# A minibinder against an ArnR1-like winged helix-turn-helix domain

The surface covered by this binder combined two short stretches of helix, neighbouring loops and a piece of strand, and offered aromatic, polar and charged side chains. It belonged to an ArnR1-like winged helix-turn-helix domain-containing protein from Nitrososphaeraceae.

Target sequence: MGLFTKEELQRYGEKFLCGLYGQTGGSLDHSANSMEIFFKTISTGAYERPSYGYEATQAILRELESKGFVQTWNLDQEVRITSSGLDKCREICR

Starting binder, 84 residues: SKREEAREAVDAFEEVMGEFLAAAEANGNDLESSEEVKELLEEIRELFKEMKKHNVLSIAKVVVKEKVPSPKVKAALEKLLEEA

The binder met the target mainly through its helices 1 and 3. Each design was made from, and compared with, the best one so far, called the reference. All structures and all shifts in binding came from computation, and none was checked by experiment.

## L21F and V62N

With L21F and V62N together, computed binding went down sharply. In the reference, Leu21 in helix 1 rested against target Tyr47, while Val62 in helix 3 lay among target Asn33, Met35, Glu36 and Phe39. The new design could not be placed reliably on the target. A polar amide may have suited the methionine and phenylalanine poorly, but the pair did not separate the two effects. Both were dropped.

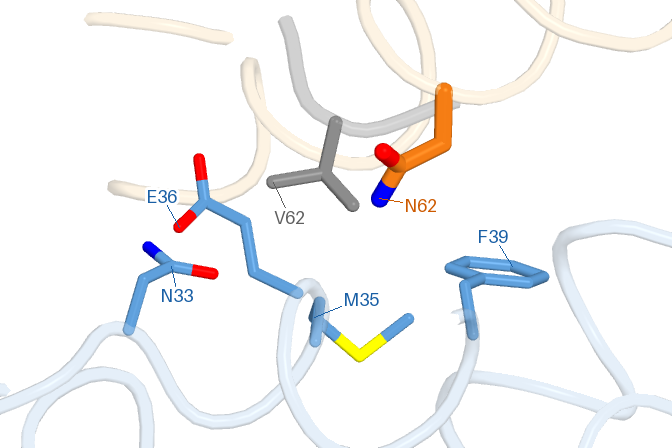
V62N beside target Asn33, Met35, Glu36 and Phe39, with the old side chain gray, the new one orange and target residues blue. Here and below, any dashes link polar atoms that lie close in one sampled model; the text counts only contacts that most of the models share.

## V10N and S58Q

The pair V10N and S58Q was predicted to be harmless, though no improvement. In helix 1, Asn10 kept valine's contact with target Tyr54 but not those with Pro50 and Ser51. In helix 3, Gln58 gave up serine's hydrogen bond to target Gln77. Binder Phe13 also left target Pro50, and binder Glu14 lost its salt bridge to Arg49. The contacts did not explain why these losses cost so little. The reference stood.

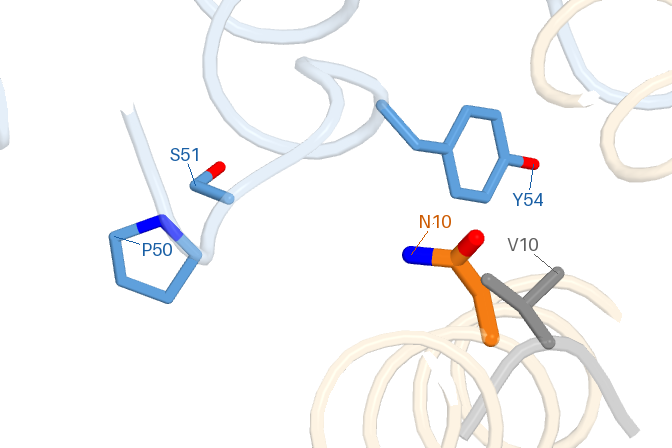
V10N with target Pro50, Ser51 and Tyr54.

## H54R

H54R was expected to enhance affinity. Histidine and arginine at this helix 2 position both only grazed target Leu75, and the one new feature, binder Arg3 approaching the like-charged target Arg62, offered no explanation for the gain. This design became the reference.

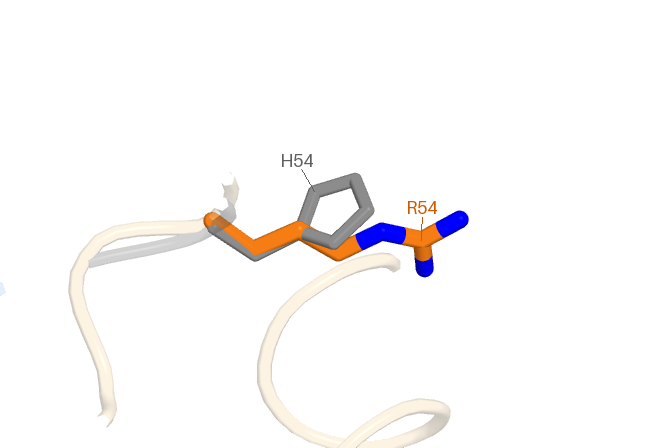
H54R, with no target residue near enough to be drawn.

## K67R

K67R was predicted to diminish binding greatly. Lys67 in helix 3 lay against target Phe39 and Tyr47 and hydrogen-bonded to the backbone of Ser43. Arginine kept both aromatic contacts but bonded to the Ser43 side chain instead, and binder Val63 lost touch with Phe39. Since the charge was unchanged, the broader guanidinium group probably fitted this loop less well than lysine's compact amine. Lysine stayed.

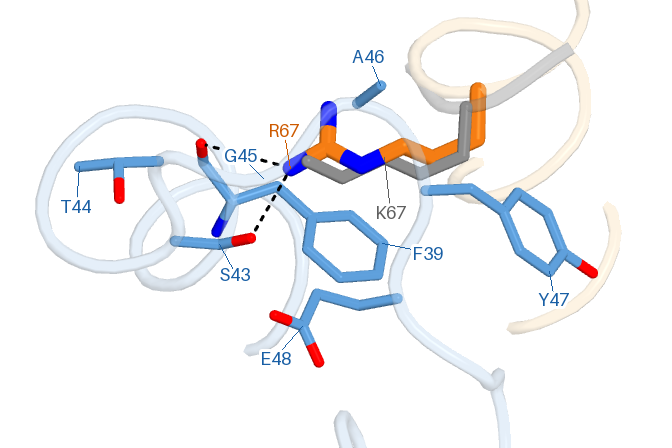
K67R among target Phe39, Ser43 and Tyr47.

## E14S and L21F

Computed binding went up when E14S and L21F were combined in helix 1. Ser14 kept glutamate's hydrogen bonds to target Ser51 and its backbone, while giving up contact with Pro50 and the salt bridge to Arg49. That bridge was evidently dispensable. Phe21 met target Tyr47 as leucine had. Neither substitution could be credited alone, but phenylalanine's acceptance here cast suspicion on V62N in the earlier pair. Both were carried forward.

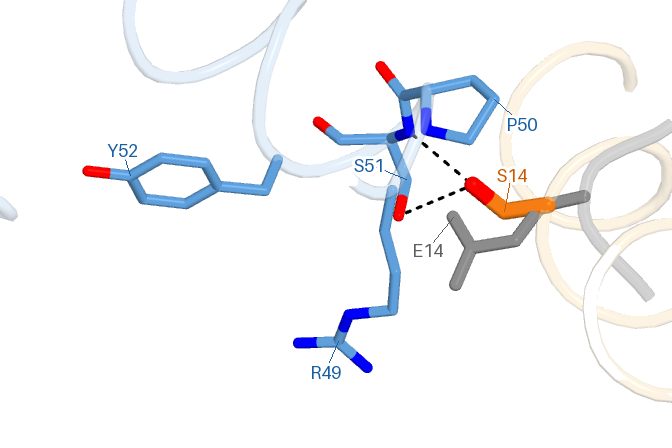
E14S next to target Arg49, Pro50 and Ser51.

## F13S and V63I

F13S with V63I was expected to reduce affinity substantially. Phe13 in helix 1 had leaned on target Pro50, whereas serine made no lasting contact. Ile63 in helix 3 retained valine's contacts with target Phe39 and Pro50 and added Met35. The Phe13 contact had vanished before without penalty, so its loss was an incomplete explanation. Removing the ring may have loosened the binder's own packing, or isoleucine may have crowded the interface. Neither was kept.

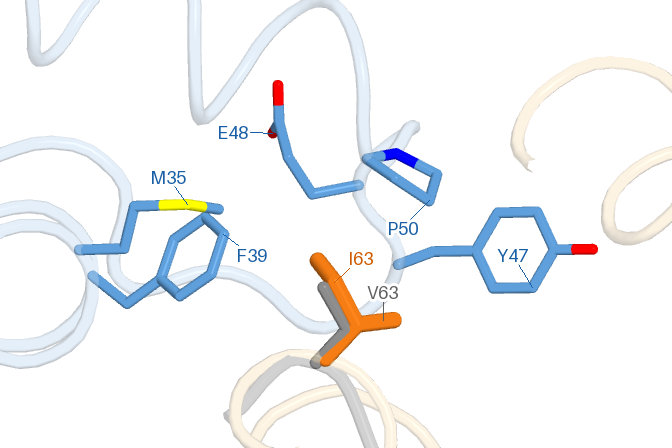
V63I among target Met35, Phe39 and Pro50.

## S14Q and L57Y

Together, S14Q and L57Y were predicted to be very harmful. Gln14 still touched target Ser51 but made neither of serine's hydrogen bonds. Position 57 in helix 3 merely brushed target Gln77, whether leucine or tyrosine. The lost bonds, which both glutamate and serine had supplied, were a plausible cause, although the bulkier tyrosine could have contributed. The reference was unchanged.

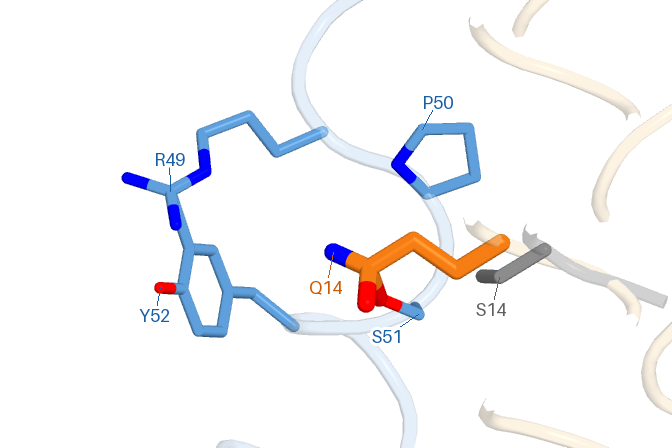
S14Q near target Arg49, Pro50, Ser51 and Tyr52.

## S14P

S14P alone sent computed binding far down. Serine had hydrogen-bonded to target Ser51, and with proline no dependable binding arrangement emerged. Proline has neither a hydroxyl nor a backbone NH, so it likely both removed those bonds and distorted helix 1. Serine was retained.

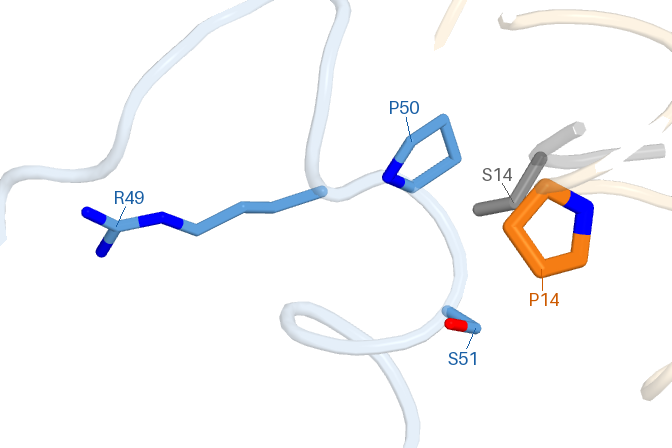
S14P beside target Arg49, Pro50 and Ser51.

## V10A and V56F

A large drop in affinity was expected from V10A with V56F. Of valine's partners on the target, Ala10 kept Ser51 and lost Pro50 and Tyr54. At the start of helix 3, Phe56 pressed against target Leu75, which valine had only skimmed. Binder Lys2 and Ala6 gained contacts with target Leu75 and Tyr54 respectively, while Ile59 lost target Gln77. A smaller side chain on one helix and a larger one on the other may have shifted the binder's seating. The pair was discarded.

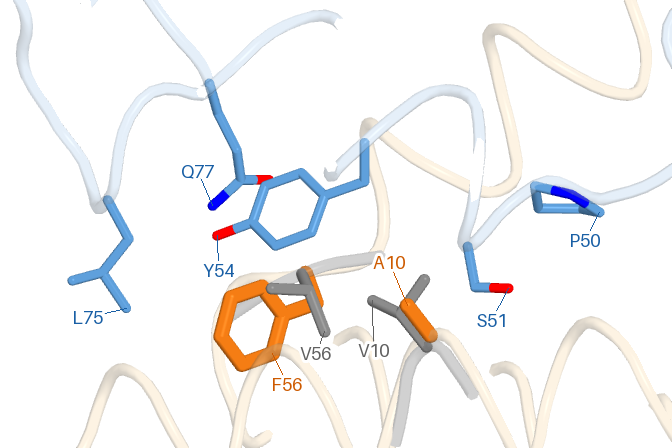
V10A and V56F with target Pro50, Ser51, Tyr54, Leu75 and Gln77.

## S58R

S58R left computed binding about level. Serine's hydrogen bond to target Gln77 gave way to arginine lying along Gln77 and Glu78, with a salt bridge to the latter. The new charge pair may simply have offset the lost bond, or this position may have contributed little. Serine remained in the reference.

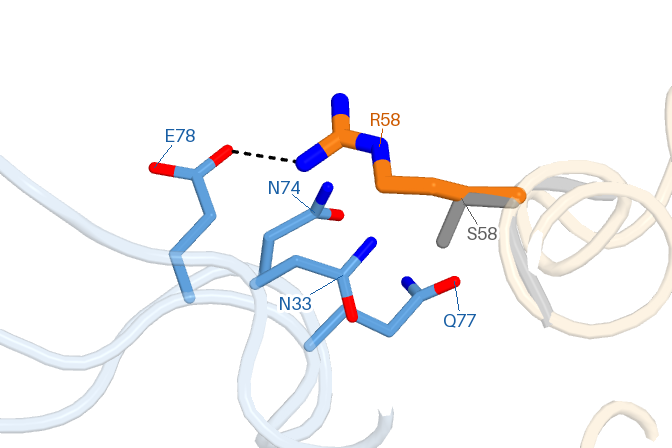
S58R near target Asn33, Asn74, Gln77 and Glu78.

## F21L and E66H

F21L and E66H together were predicted to boost binding. The restored Leu21 stayed on target Tyr47, which binder Met17 now also reached. In helix 3, Glu66 had formed a salt bridge with target Lys40 but sat near the like-charged Glu36. His66 instead hydrogen-bonded to Glu36 and nestled against it, Phe39 and Lys40, although binder Val62 lost target Met35 and Glu36. Trading repulsion for a hydrogen bond was a reasonable explanation, but histidine was not tested alone. This became the new reference.

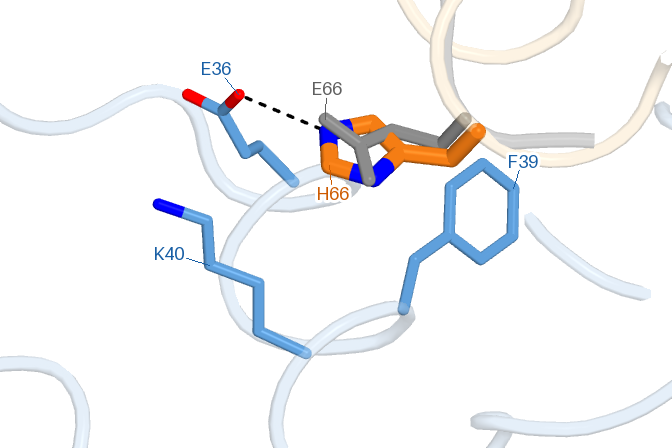
E66H with target Glu36, Phe39 and Lys40.

## D11S and R54Q

No real change in affinity was expected from D11S with R54Q. Position 11 in helix 1 remained at the fringe of target Ser51, and position 54 at the fringe of target Leu75. Binder Arg3 gained a salt bridge to target Asp76. The result suggested that the earlier gain at position 54 did not strictly require a positive charge. The pair was not adopted.

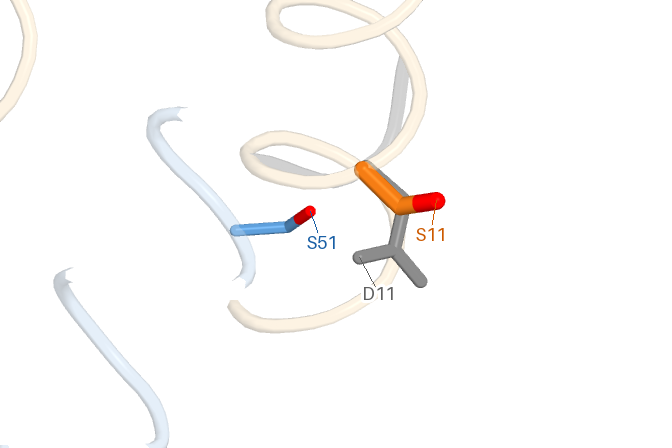
D11S next to target Ser51.

## L21V

L21V was predicted to be harmless. Valine touched target Tyr47 as leucine and phenylalanine had, with small rearrangements elsewhere, so this spot seemed to accept hydrophobic side chains of several sizes. With no gain, leucine stayed.

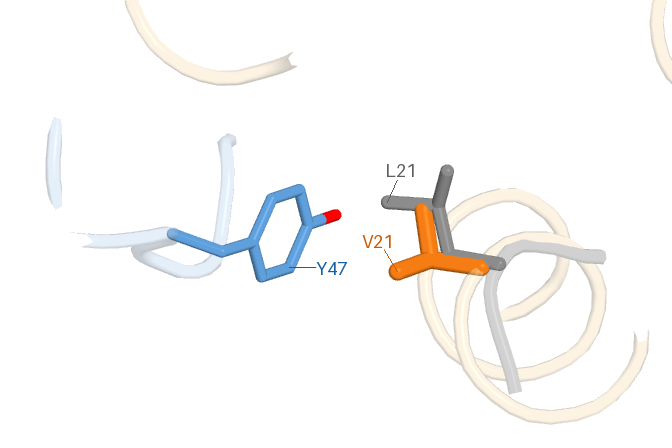
L21V against target Tyr47.

## R54Y and S58Y

Computed binding went down steeply with R54Y and S58Y. The binder's new Tyr54 had no persistent target contact, and Tyr58 lay against target Gln77 without serine's hydrogen bond. Glutamine and arginine had lost that bond with no net penalty, but here binder Asn55 also lost its backbone hydrogen bond to Gln77, and Ile59 its contact with it. One or both rings may have pushed this part of the binder off the strand. Both were set aside.

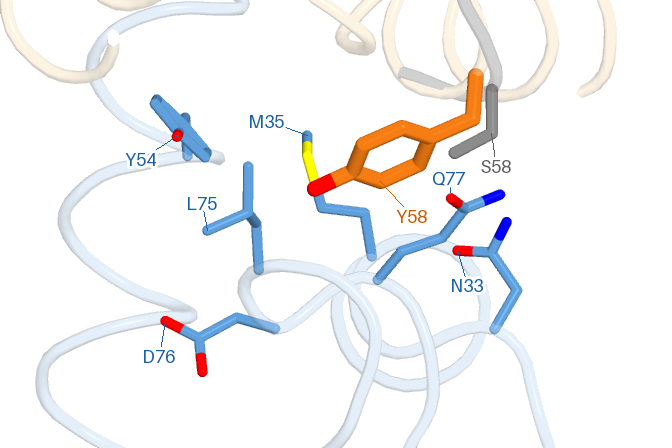
S58Y among target Asn33, Met35, Tyr54, Leu75 and Gln77.

## V63Y

V63Y was predicted to be harmful. Tyrosine kept valine's contacts with target Phe39 and Pro50, reached Glu48 and Arg49, and hydrogen-bonded to the Glu48 backbone. However, binder Met17 and Lys67 both lost target Tyr47, and Lys67 lost its bond to the Ala46 backbone. The ring apparently made its contacts at its neighbours' expense. Valine was kept.

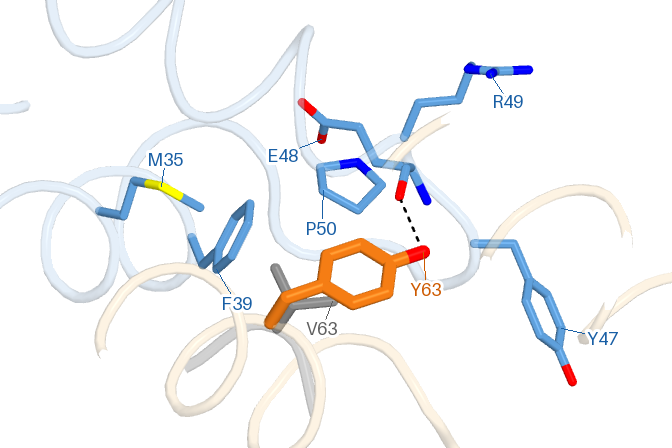
V63Y with target Phe39, Tyr47, Glu48, Arg49 and Pro50.

## D11E and N55D

D11E with N55D was expected to leave affinity essentially unchanged. The longer Glu11 gained a salt bridge to target Arg49 and a hydrogen bond to Ser51, and binder Arg3 reached target Leu75 and Asp76. In the loop before helix 3, Asp55 lost asparagine's hydrogen bond to target Asn74 but kept the backbone bond to Gln77. Gains and losses may have cancelled, and the reference held.

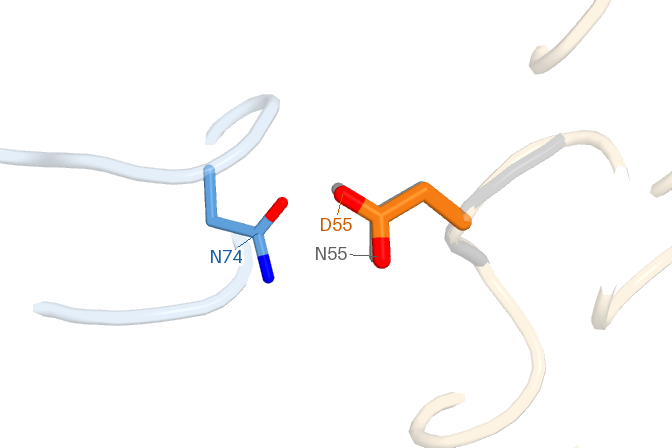
N55D beside target Asn74.

## K65R

With K65R, computed binding hardly moved. Both residues formed a salt bridge from helix 3 to target Glu36, so charge appeared to matter more than shape here, unlike at position 67. Lysine was retained.

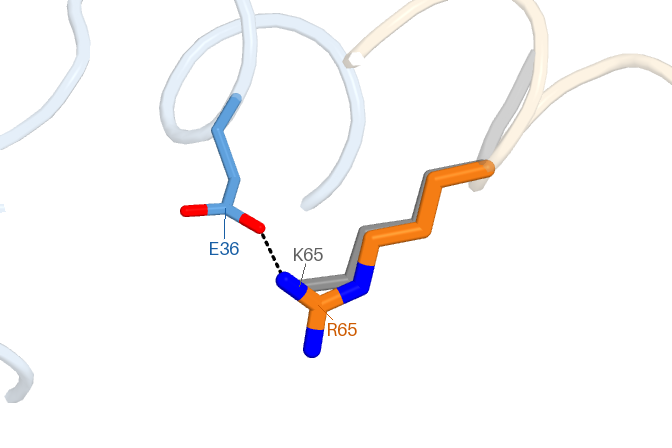
K65R next to target Glu36.

## The final design

The best design was the one produced by F21L and E66H. It differed from the start by E14S, H54R and E66H, and was predicted to bind far better, with a confidently modelled interface.

Final sequence: SKREEAREAVDAFSEVMGEFLAAAEANGNDLESSEEVKELLEEIRELFKEMKKRNVLSIAKVVVKHKVPSPKVKAALEKLLEEA

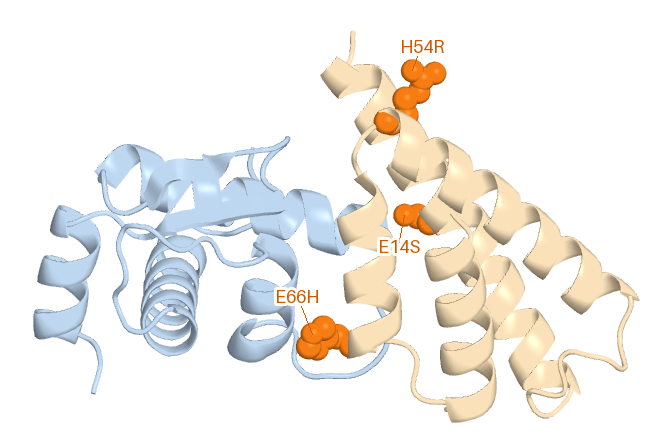
The final complex, with the target pale blue, the binder pale orange and the side chains that differ from the start as orange spheres.

## What this target wanted from a binder

The predictions favored a nonpolar centre, with binder Val10, Phe13, Ile59, Val62 and Val63 covering target Met35, Phe39, Pro50 and Tyr54. Met17 and Leu21 met target Tyr47, and position 21 tolerated a range of hydrophobic sizes.

Around that centre, they favored serine at binder position 14, bonded to target Ser51, and lysine specifically at 67, against the loop from target Ser43 to Tyr47. Target Glu36 was well matched by histidine at binder position 66 and either lysine or arginine at 65. Binder Asn55, Ser58 and Ile59 held target Gln77, and arginine was preferred to histidine at binder position 54 for reasons the contacts did not reveal.

The clearest substitutions to avoid were S14P, K67R and V63Y. Pairs that put an aromatic ring at binder positions 54, 56, 57 or 58 also fared poorly, as did those containing V62N or F13S, though none of these was isolated. Extra salt bridges at the rim brought no predicted gain.